# Fitting an antibody to a charged helical surface

Charged side chains are well solvated, so a binder that covers them must replace the water it displaces with suitable partners. This site, on a bacterial ryanodine receptor Ryr domain-containing protein, poses that problem: its helices and loops mix glutamates and arginines with a few nonpolar groups.

Target sequence: MDKEILEKLAERVHIRWMEKRLGEGWTFGPQRSDDEKEHPCLVPYEELTEIEKEYDRATARETLEVLDELGYDLVKRIDDKNR

Starting antibody Fv: VH: QVQLVQSGAEVKKPGSSVKVSCKASGYTFTSYFMHWVRQAPGQGLEWIGYINPDEGITEYNQKFKDKATITADESTNTAYMELSSLRSEDTAVYYCARFDLGLDYWGQGTLVTVSS VL: DIQMTQSPSTLSASVGDRVTITCSASSSVDYLHWYQQKPGKAPKLLIYTADNLQSGVPARFSGSGSGTEFTLTISSLQPDDFATYYCHQADSNGSTFGQGTKVEVK

Here is the predicted structure of the unmutated complex.
Amino acid sequence: MDKEILEKLAERVHIRWMEKRLGEGWTFGPQRSDDEKEHPCLVPYEELTEIEKEYDRATARETLEVLDELGYDLVKRIDDKNR
Amino acid sequence: QVQLVQSGAEVKKPGSSVKVSCKASGYTFTSYFMHWVRQAPGQGLEWIGYINPDEGITEYNQKFKDKATITADESTNTAYMELSSLRSEDTAVYYCARFDLGLDYWGQGTLVTVSS
Amino acid sequence: DIQMTQSPSTLSASVGDRVTITCSASSSVDYLHWYQQKPGKAPKLLIYTADNLQSGVPARFSGSGSGTEFTLTISSLQPDDFATYYCHQADSNGSTFGQGTKVEVK
């Protein structure tokens, strides 16, 4: 599995989660507090700890696994000039 | 088929060290974290730490940070855990387990017995 | 560190019973997993991220909960389900297992 693809997808998973939390009134806090609506992962993806990134990677990986089960391969596009 | 195969049982004296191996197959080794978990006889599960094999980044349970060293060898798809300064209370079954939204595949376990 | 407390520690049940095991966290957690373990065997993942059934696990198993309180339910206990069950959280502060719940023959 291409590491660059997986990291990009994982970041998008995180961004969507973050947008939903922010839309619900959550803000950053160093500890999760449901009463205060604060969460330590309301930071850019690159600032997440490795274990938090790995949850996003696992979510993205599940999506790619479904494509493989359906018989699809990922193929990098050749430069448009060569088409 | 994902498979984690651990090295065999060890009998060690107090003060010595042991290195347990966990050979992975059936998946891309560097794409998943590898965790180590121990279970003393008749006791529950206790988390030791993990490694991201792609970057060699580790995190340890504070209890084990001076006891355990977790490494990985990408060329052989093998994770290792070394335990130092063994004591009788380190007698346990040691498991490796792959992380993918939980610990989805486990090795068969390695019994480490520490006795005089 | 987050502490995970399971209840009950031991549960006696008969085949066909509905079994409920709870897991309480000392502070809110984002990710909680459930494992089954039989004597002499490695644990087996049943439920990941609170309520998602792992592939190959029977539909009689289910999980629920969020924040600090989580539940594993076996809708109709089968002979294969007599085992010890563990909850497990993992986040940026590390990883913690509950102390285990043994489900045994009544």
């Amino acid at each position: 599995m291409d590491k660059e693809i997986l990291e990009k997808l994982a970041e998008r998973v995180h961004i969507r989660w973050m947008e939903k939390r922010l839309g619900e009134g959550w803000t950053f806090g160093p500890q999760r507090s449901d009463d205060e609506k604060e969460h330590p992962c309301l930071v850019p993806y690159e600032e997440l700890t490795e274990i938090e990134k790995e949850y996003d990677r696992a979510t993205a990986r599940e999506t790619l696994e479904v494509l493989d089960e359906l018989g699809y391969d990922l193929v990098k596009r050749i430069d448009d000039k060569n088409r | 088929q994902v498979q984690l195969v651990q090295s065999g049982a060890e009998v060690k004296k107090p003060g010595s060290s042991v290195k347990v191996s966990c050979k992975a197959s059936g998946y891309t080794f560097t794409s998943y974290f590898m965790h180590w978990v121990r279970q003393a006889p008749g006791q529950g599960l206790e988390w030791i730490g993990y490694i991201n094999p792609d970057e060699g980044i580790t995190e340890y349970n504070q209890k084990f940070k001076d006891k355990a060293t977790i490494t990985a060898d990408e060329s052989t798809n093998t994770a290792y855990m070394e335990l130092s300064s063994l004591r009788s209370e380190d007698t346990a079954v040691y498991y490796c387990a792959r992380f993918d939204l939980g610990l989805d595949y486990w090795g068969q376990g390695t019994l480490v017995t520490v006795s005089s | 560190d987050i502490q995970m407390t399971q209840s009950p520690s031991t549960l006696s049940a008969s085949v066909g019973d509905r079994v409920t095991i709870t897991c309480s966290a000392s502070s809110s957690v984002d990710y909680l997993h459930w494992y089954q373990q039989k004597p002499g065997k490695a644990p087996k993942l049943l439920i990941y991220t609170a309520d998602n059934l792992q592939s190959g696990v029977p539909a009689r198993f289910s999980g629920s909960g969020s924040g600090t309180e989580f539940t594993l339910t076996i809708s109709s206990l089968q002979p294969d389900d007599f085992a010890t069950y563990y909850c497990h959280q993992a986040d940026s502060n590390g990883s913690t297992f509950g102390q285990g719940t043994k489900v045994e023959v009544k």

All structures and binding outcomes here are computed, and none is measured. Numbering is sequential along each chain. Antibody residues are marked heavy or light, and unmarked residues belong to the target. Each variant builds on the running best, initially the starting Fv, and its swaps are kept only if predicted binding improves.

## 1. Heavy Y50→F and light Y31→L

Heavy Y50 rests against I51, and light Y31 against Y55. As a result of these swaps, predicted affinity decreases. The complex cannot be placed reliably, so the costs of losing the hydroxyl and the ring remain unresolved.

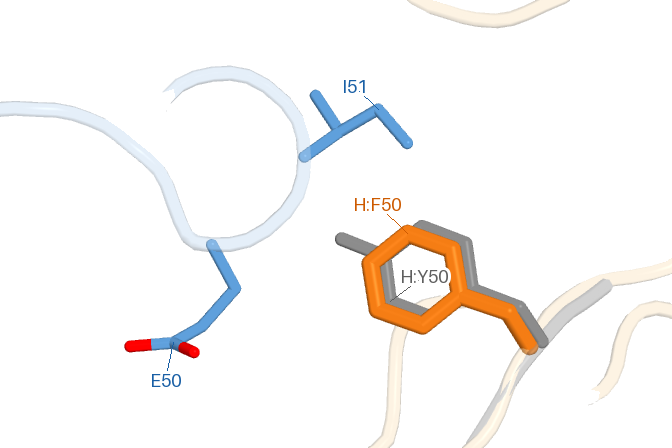
Heavy Y50→F near E50 and I51, with the old side chain gray, the new one orange and target residues blue. Dashes in these pictures mark polar contacts in a single prediction; some don't hold up in repeat predictions, and the text doesn't count them.

## 2. Heavy D100→F and light S28→Q

Heavy D100 forms a salt bridge with R61, while light S28 touches R32. The pair appears to impair modelled binding severely. No dependable structure emerges, and neither swap can be singled out.

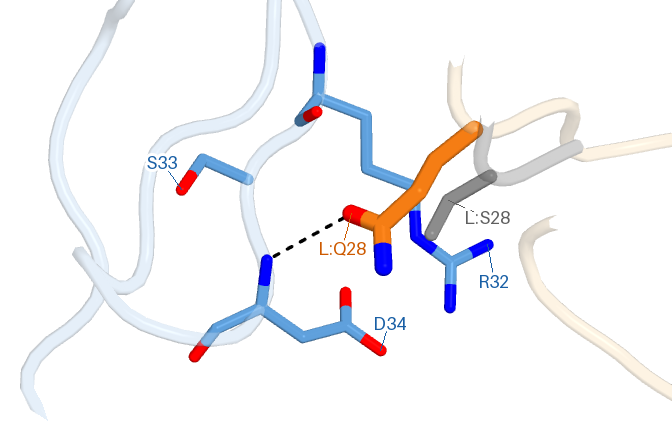
Light S28→Q near R32, S33 and D34.

## 3. Heavy D100→Y and heavy L101→F

In CDR-H3, heavy D100 pairs with R61 and heavy L101 lies against Y55 and A58. According to the prediction, this variant binds about as well as the running best. The tyrosine contacts A58 and R61 and hydrogen-bonds to E62 and the helix backbone, while the phenylalanine meets A58 and T59. These gains may only offset the contacts surrendered.

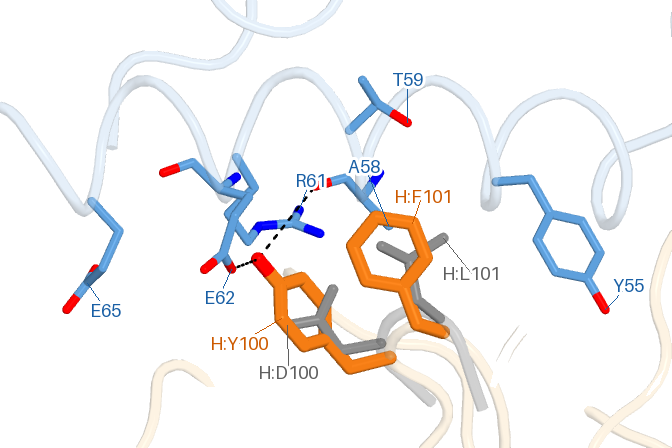
Heavy D100→Y and heavy L101→F near A58, T59, R61 and E62.

## 4. Heavy Y50→F and light S92→V

Heavy Y50 touches I51, and light S92 touches T49 and E52. With these swaps, predicted affinity holds. The phenylalanine adds contact with E50, and the valine reaches P40 and bonds to E52 through its backbone. More contact need not mean tighter binding.

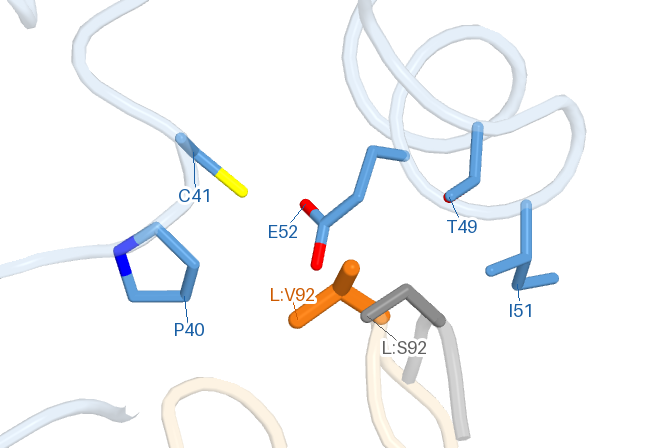
Light S92→V near P40, T49 and E52.

## 5. Heavy L101→I

Heavy L101 sits against Y55 and A58. Moving its branch point appears to have little effect on modelled binding. Isoleucine keeps both partners, although light H33 loses its packing against Y55. The two isomers seem interchangeable here.

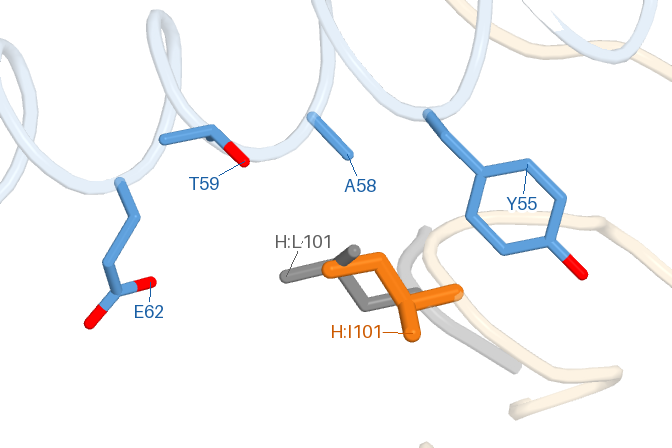
Heavy L101→I near Y55 and A58.

## 6. Light D30→W and light H33→N

Light D30 pairs with R32 and hydrogen-bonds to H39, though it lies near the like-charged E52. Light H33 touches and hydrogen-bonds to Y55. The variant is predicted to bind far worse than the running best. Its placement is uncertain, but disturbing both polar anchors of CDR-L1 is a plausible cause.

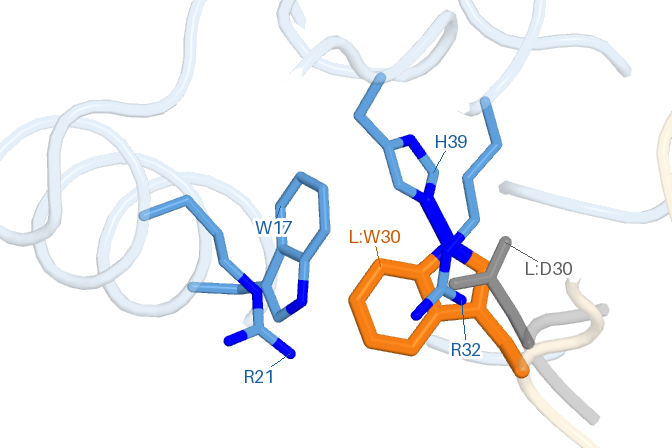
Light D30→W near W17, R21, R32 and H39.

## 7. Light D91→E

Light D91 only grazes I51 and E52. After this swap, computed affinity holds. The longer acid approaches E52 without gaining a partner, and any repulsion seems to cost little.

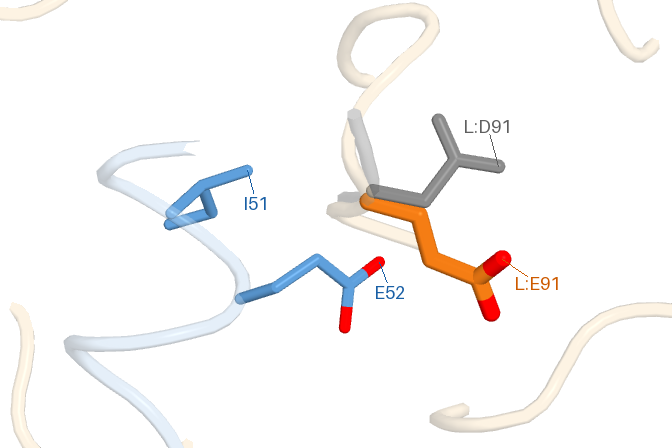
Light D91→E near I51 and E52.

## 8. Light A90→L

Light A90, in CDR-L3, hydrogen-bonds to Y55 through its backbone. The swap appears to improve modelled binding, and this variant becomes the running best. Leucine keeps that bond and reaches the side chains of I51 and Y55, probably burying more nonpolar surface. Light Y31 gains a hydrogen bond to E52, while heavy N52 loses its bond to E50.

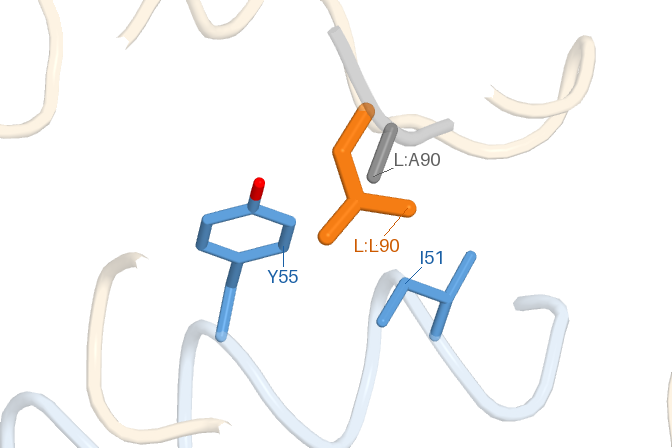
Light A90→L near I51 and Y55.

## 9. Heavy F33→R and heavy F99→I

Heavy F33 covers E50, I51 and E54, and heavy F99 covers I51, E54 and Y55. According to the prediction, this variant binds far worse than the running best. Arginine forms a salt bridge with E54 but sits near the positive R57, and isoleucine touches only E54. Both lose I51, suggesting that the new charge pair cannot replace nonpolar packing.

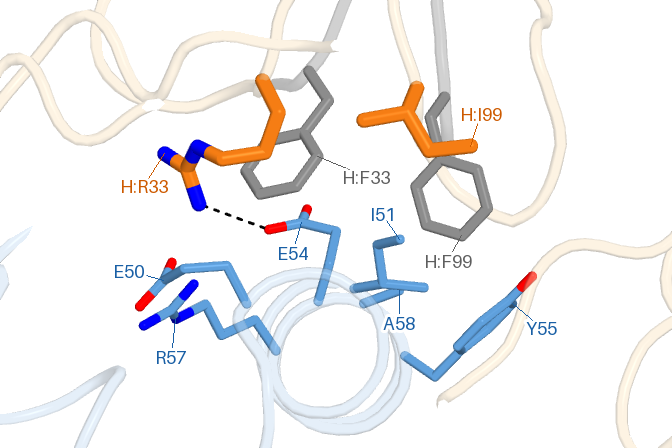
Heavy F33→R and heavy F99→I near I51, E54, Y55 and R57.

## 10. Heavy S31→D and heavy L101→H

The backbone of heavy S31 bonds to R61, and heavy L101 now touches just A58. As a result of these swaps, predicted affinity increases, and both are carried forward. The aspartate takes over a salt bridge to K3 from heavy D54. The histidine contacts A58 and T59 and hydrogen-bonds to E62 and the A58 backbone. Either polar match could explain the gain.

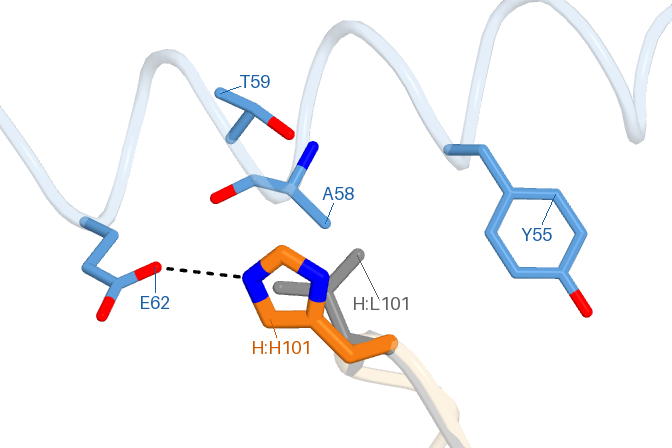
Heavy L101→H near A58, T59 and E62.

## 11. Heavy F33→G and light Y31→M

Heavy F33 spans E50, I51 and E54, while light Y31 touches Y55 and bonds to E52. Together the swaps appear to impair modelled binding. Glycine scarcely reaches the target, methionine keeps only Y55, and heavy F99 loses I51. Thinner cover over I51 may contribute, as may the missing hydrogen bond.

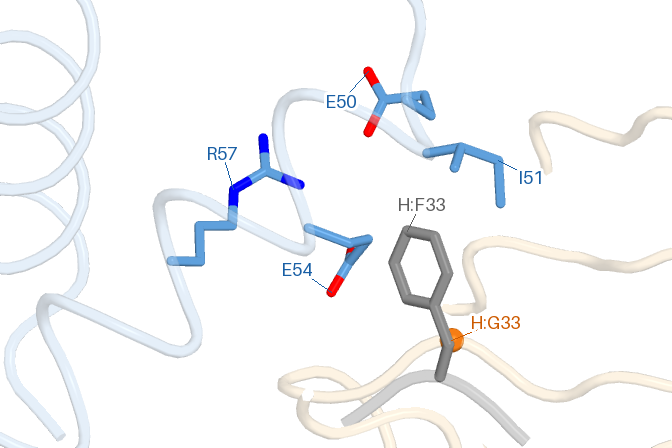
Heavy F33→G near E50, I51 and E54.

## 12. Heavy T30→P and light D91→N

Heavy T30 bonds to K3 through its backbone, and light D91 skims I51 and E52. This variant is predicted to bind worse than the running best. Asparagine remains peripheral, proline makes no lasting contact, and the K3 salt bridge returns from heavy D31 to heavy D54. Proline may distort CDR-H1, but its effect is not isolated.

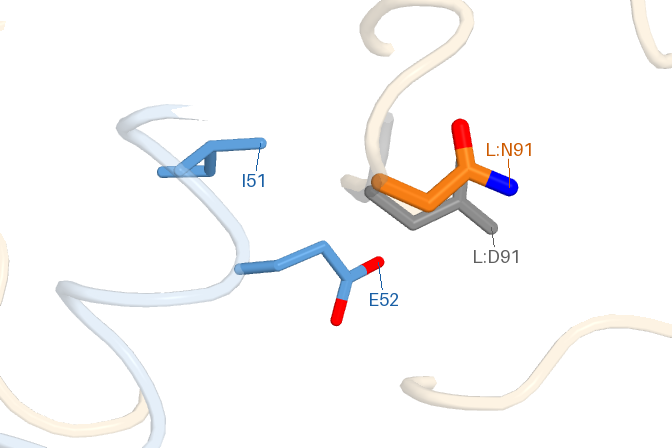
Light D91→N near I51 and E52.

## 13. Heavy F33→L and heavy D100→Y

Heavy F33 lies over E50, I51 and E54. Heavy D100 pairs with R61 but also sits near the acidic E65. With these swaps, predicted affinity increases, giving a new running best.

Leucine retains I51 and E54. Tyrosine lies along A58, R61 and E65, hydrogen-bonding to E65 and the E62 backbone, and so plausibly turns a repulsion into an attraction. It brought no net gain in variant 3, so the accompanying swap or the changed surroundings may matter.

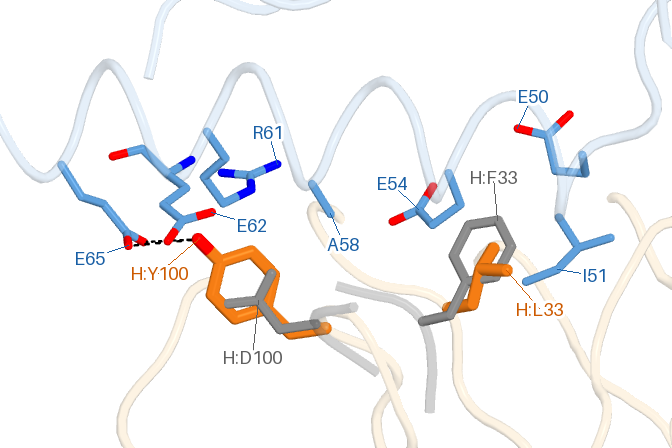
Heavy F33→L and heavy D100→Y near I51, E54, R61, E62 and E65.

## 14. Light D30→V

Light D30 engages R32 and H39. The swap appears to impair modelled binding. Valine touches R32 but offers neither a salt bridge nor a side-chain hydrogen bond, and light V29 loses its backbone bond to R32. This lone swap suggests that the aspartate's polar network matters.

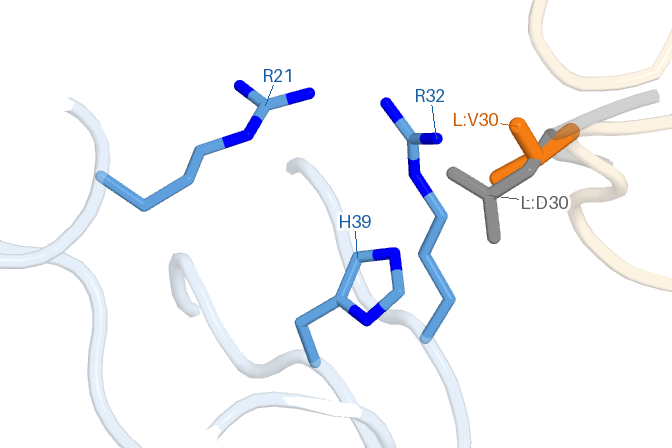
Light D30→V near R21, R32 and H39.

## 15. Heavy T30→M and heavy L33→M

Heavy T30 hydrogen-bonds to K3, and heavy L33 touches I51 and E54. According to the prediction, this variant binds much like the running best. Heavy M33 adds E50 and light D30 gains a salt bridge to R21, perhaps balancing the bonds to K3 lost at heavy positions 30 and 31.

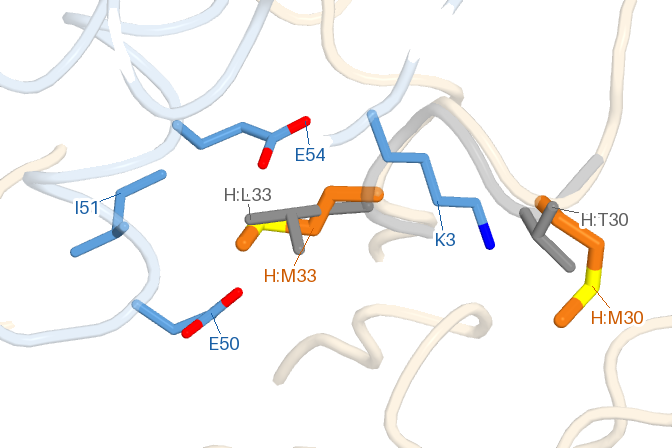
Heavy T30→M and heavy L33→M near K3, E50, I51 and E54.

## 16. Light H33→Y

Light H33 leans on Y55 and hydrogen-bonds to it. As a result of this swap, predicted affinity falls sharply. Tyrosine preserves both interactions, while hydrogen bonds from heavy Y100 to E62 and from light S92 to E52 disappear. The larger ring may shift the interface, but the contacts do not fully explain so large a loss.

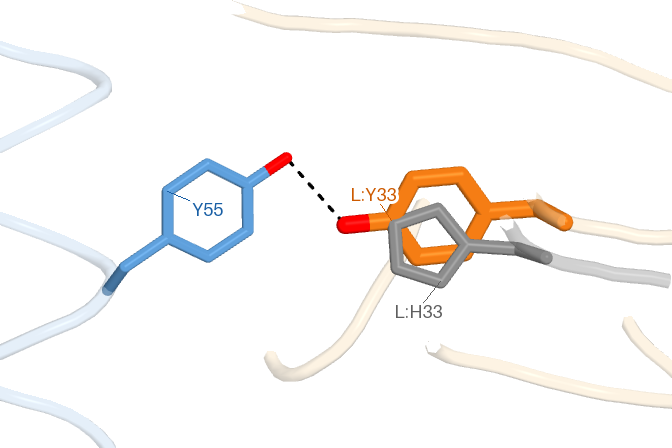
Light H33→Y near Y55.

## 17. Heavy D31→F and heavy F99→K

Heavy D31 now pairs with both K3 and R61, and heavy F99 covers I51, E54 and Y55. The swaps appear to impair modelled binding severely. No trustworthy arrangement emerges, though removing salt bridges and placing a charge against nonpolar groups could each be costly.

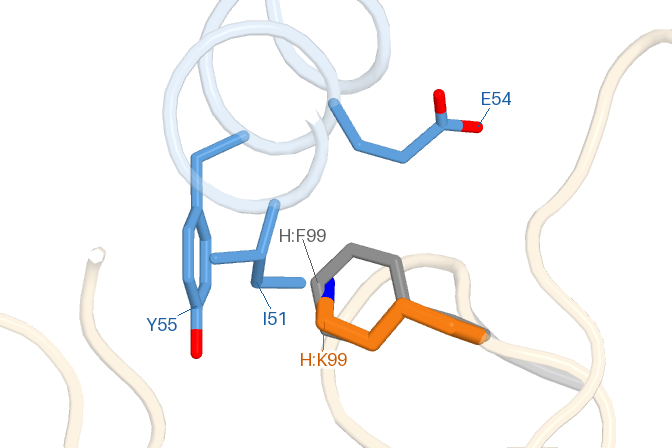
Heavy F99→K, overlaid on the earlier design's pose, near I51, E54 and Y55.

## 18. Heavy Y100→A and light D30→R

Heavy Y100 stretches from A58 to E65, and light D30 holds R32 and H39. This variant is predicted to bind worse than the running best. Alanine hardly reaches the helix, while arginine exchanges the old partners for W17 and a salt bridge with E52. Lost contacts at either position could be responsible.

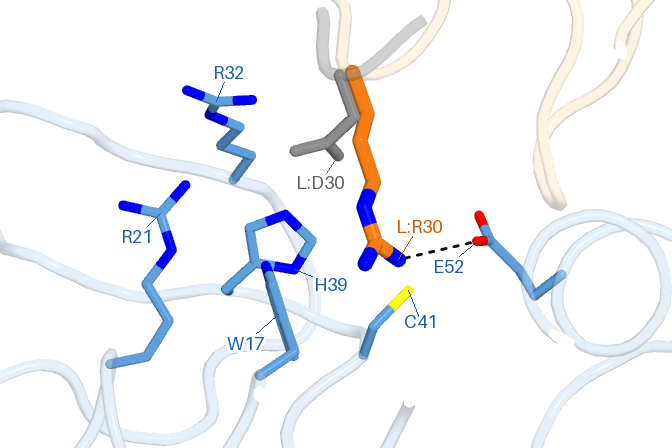
Light D30→R near W17, R32, H39 and E52.

## What this target wants

The best design overall is variant 13, predicted to bind far better than the start, with a confidently modelled interface. It carries light A90→L, heavy S31→D, heavy L101→H, heavy F33→L and heavy D100→Y.

Final sequence: VH: QVQLVQSGAEVKKPGSSVKVSCKASGYTFTDYLMHWVRQAPGQGLEWIGYINPDEGITEYNQKFKDKATITADESTNTAYMELSSLRSEDTAVYYCARFYHGLDYWGQGTLVTVSS VL: DIQMTQSPSTLSASVGDRVTITCSASSSVDYLHWYQQKPGKAPKLLIYTADNLQSGVPARFSGSGSGTEFTLTISSLQPDDFATYYCHQLDSNGSTFGQGTKVEVK

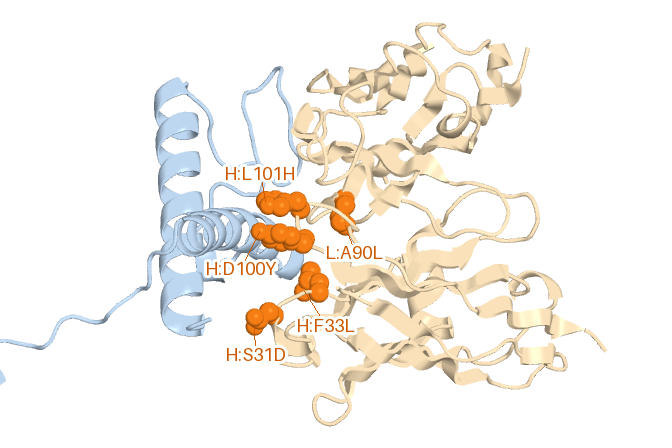
The final complex, with the target pale blue, the antibody pale orange and side chains that differ from the start as orange spheres.

The predictions favor nonpolar cover around I51 and Y55: leucine at light 90, phenylalanine at heavy 99, and a sizeable hydrophobic residue such as leucine or methionine at heavy 33. Light Y31 and light H33 complete the contact with Y55. Only light A90→L shows a gain on its own; the other retained swaps came in pairs.

Around that center, they favor matched polar groups: aspartate at light 30 for R32 and H39, aspartate at heavy 31 for K3 and R61, and tyrosine and histidine at heavy 100 and 101 for E62 and E65.

They argue most directly against valine at light 30 and tyrosine at light 33. Paired swaps also caution against positive charge at heavy 33 or 99, and against stripping the side chain from heavy 33 or 100.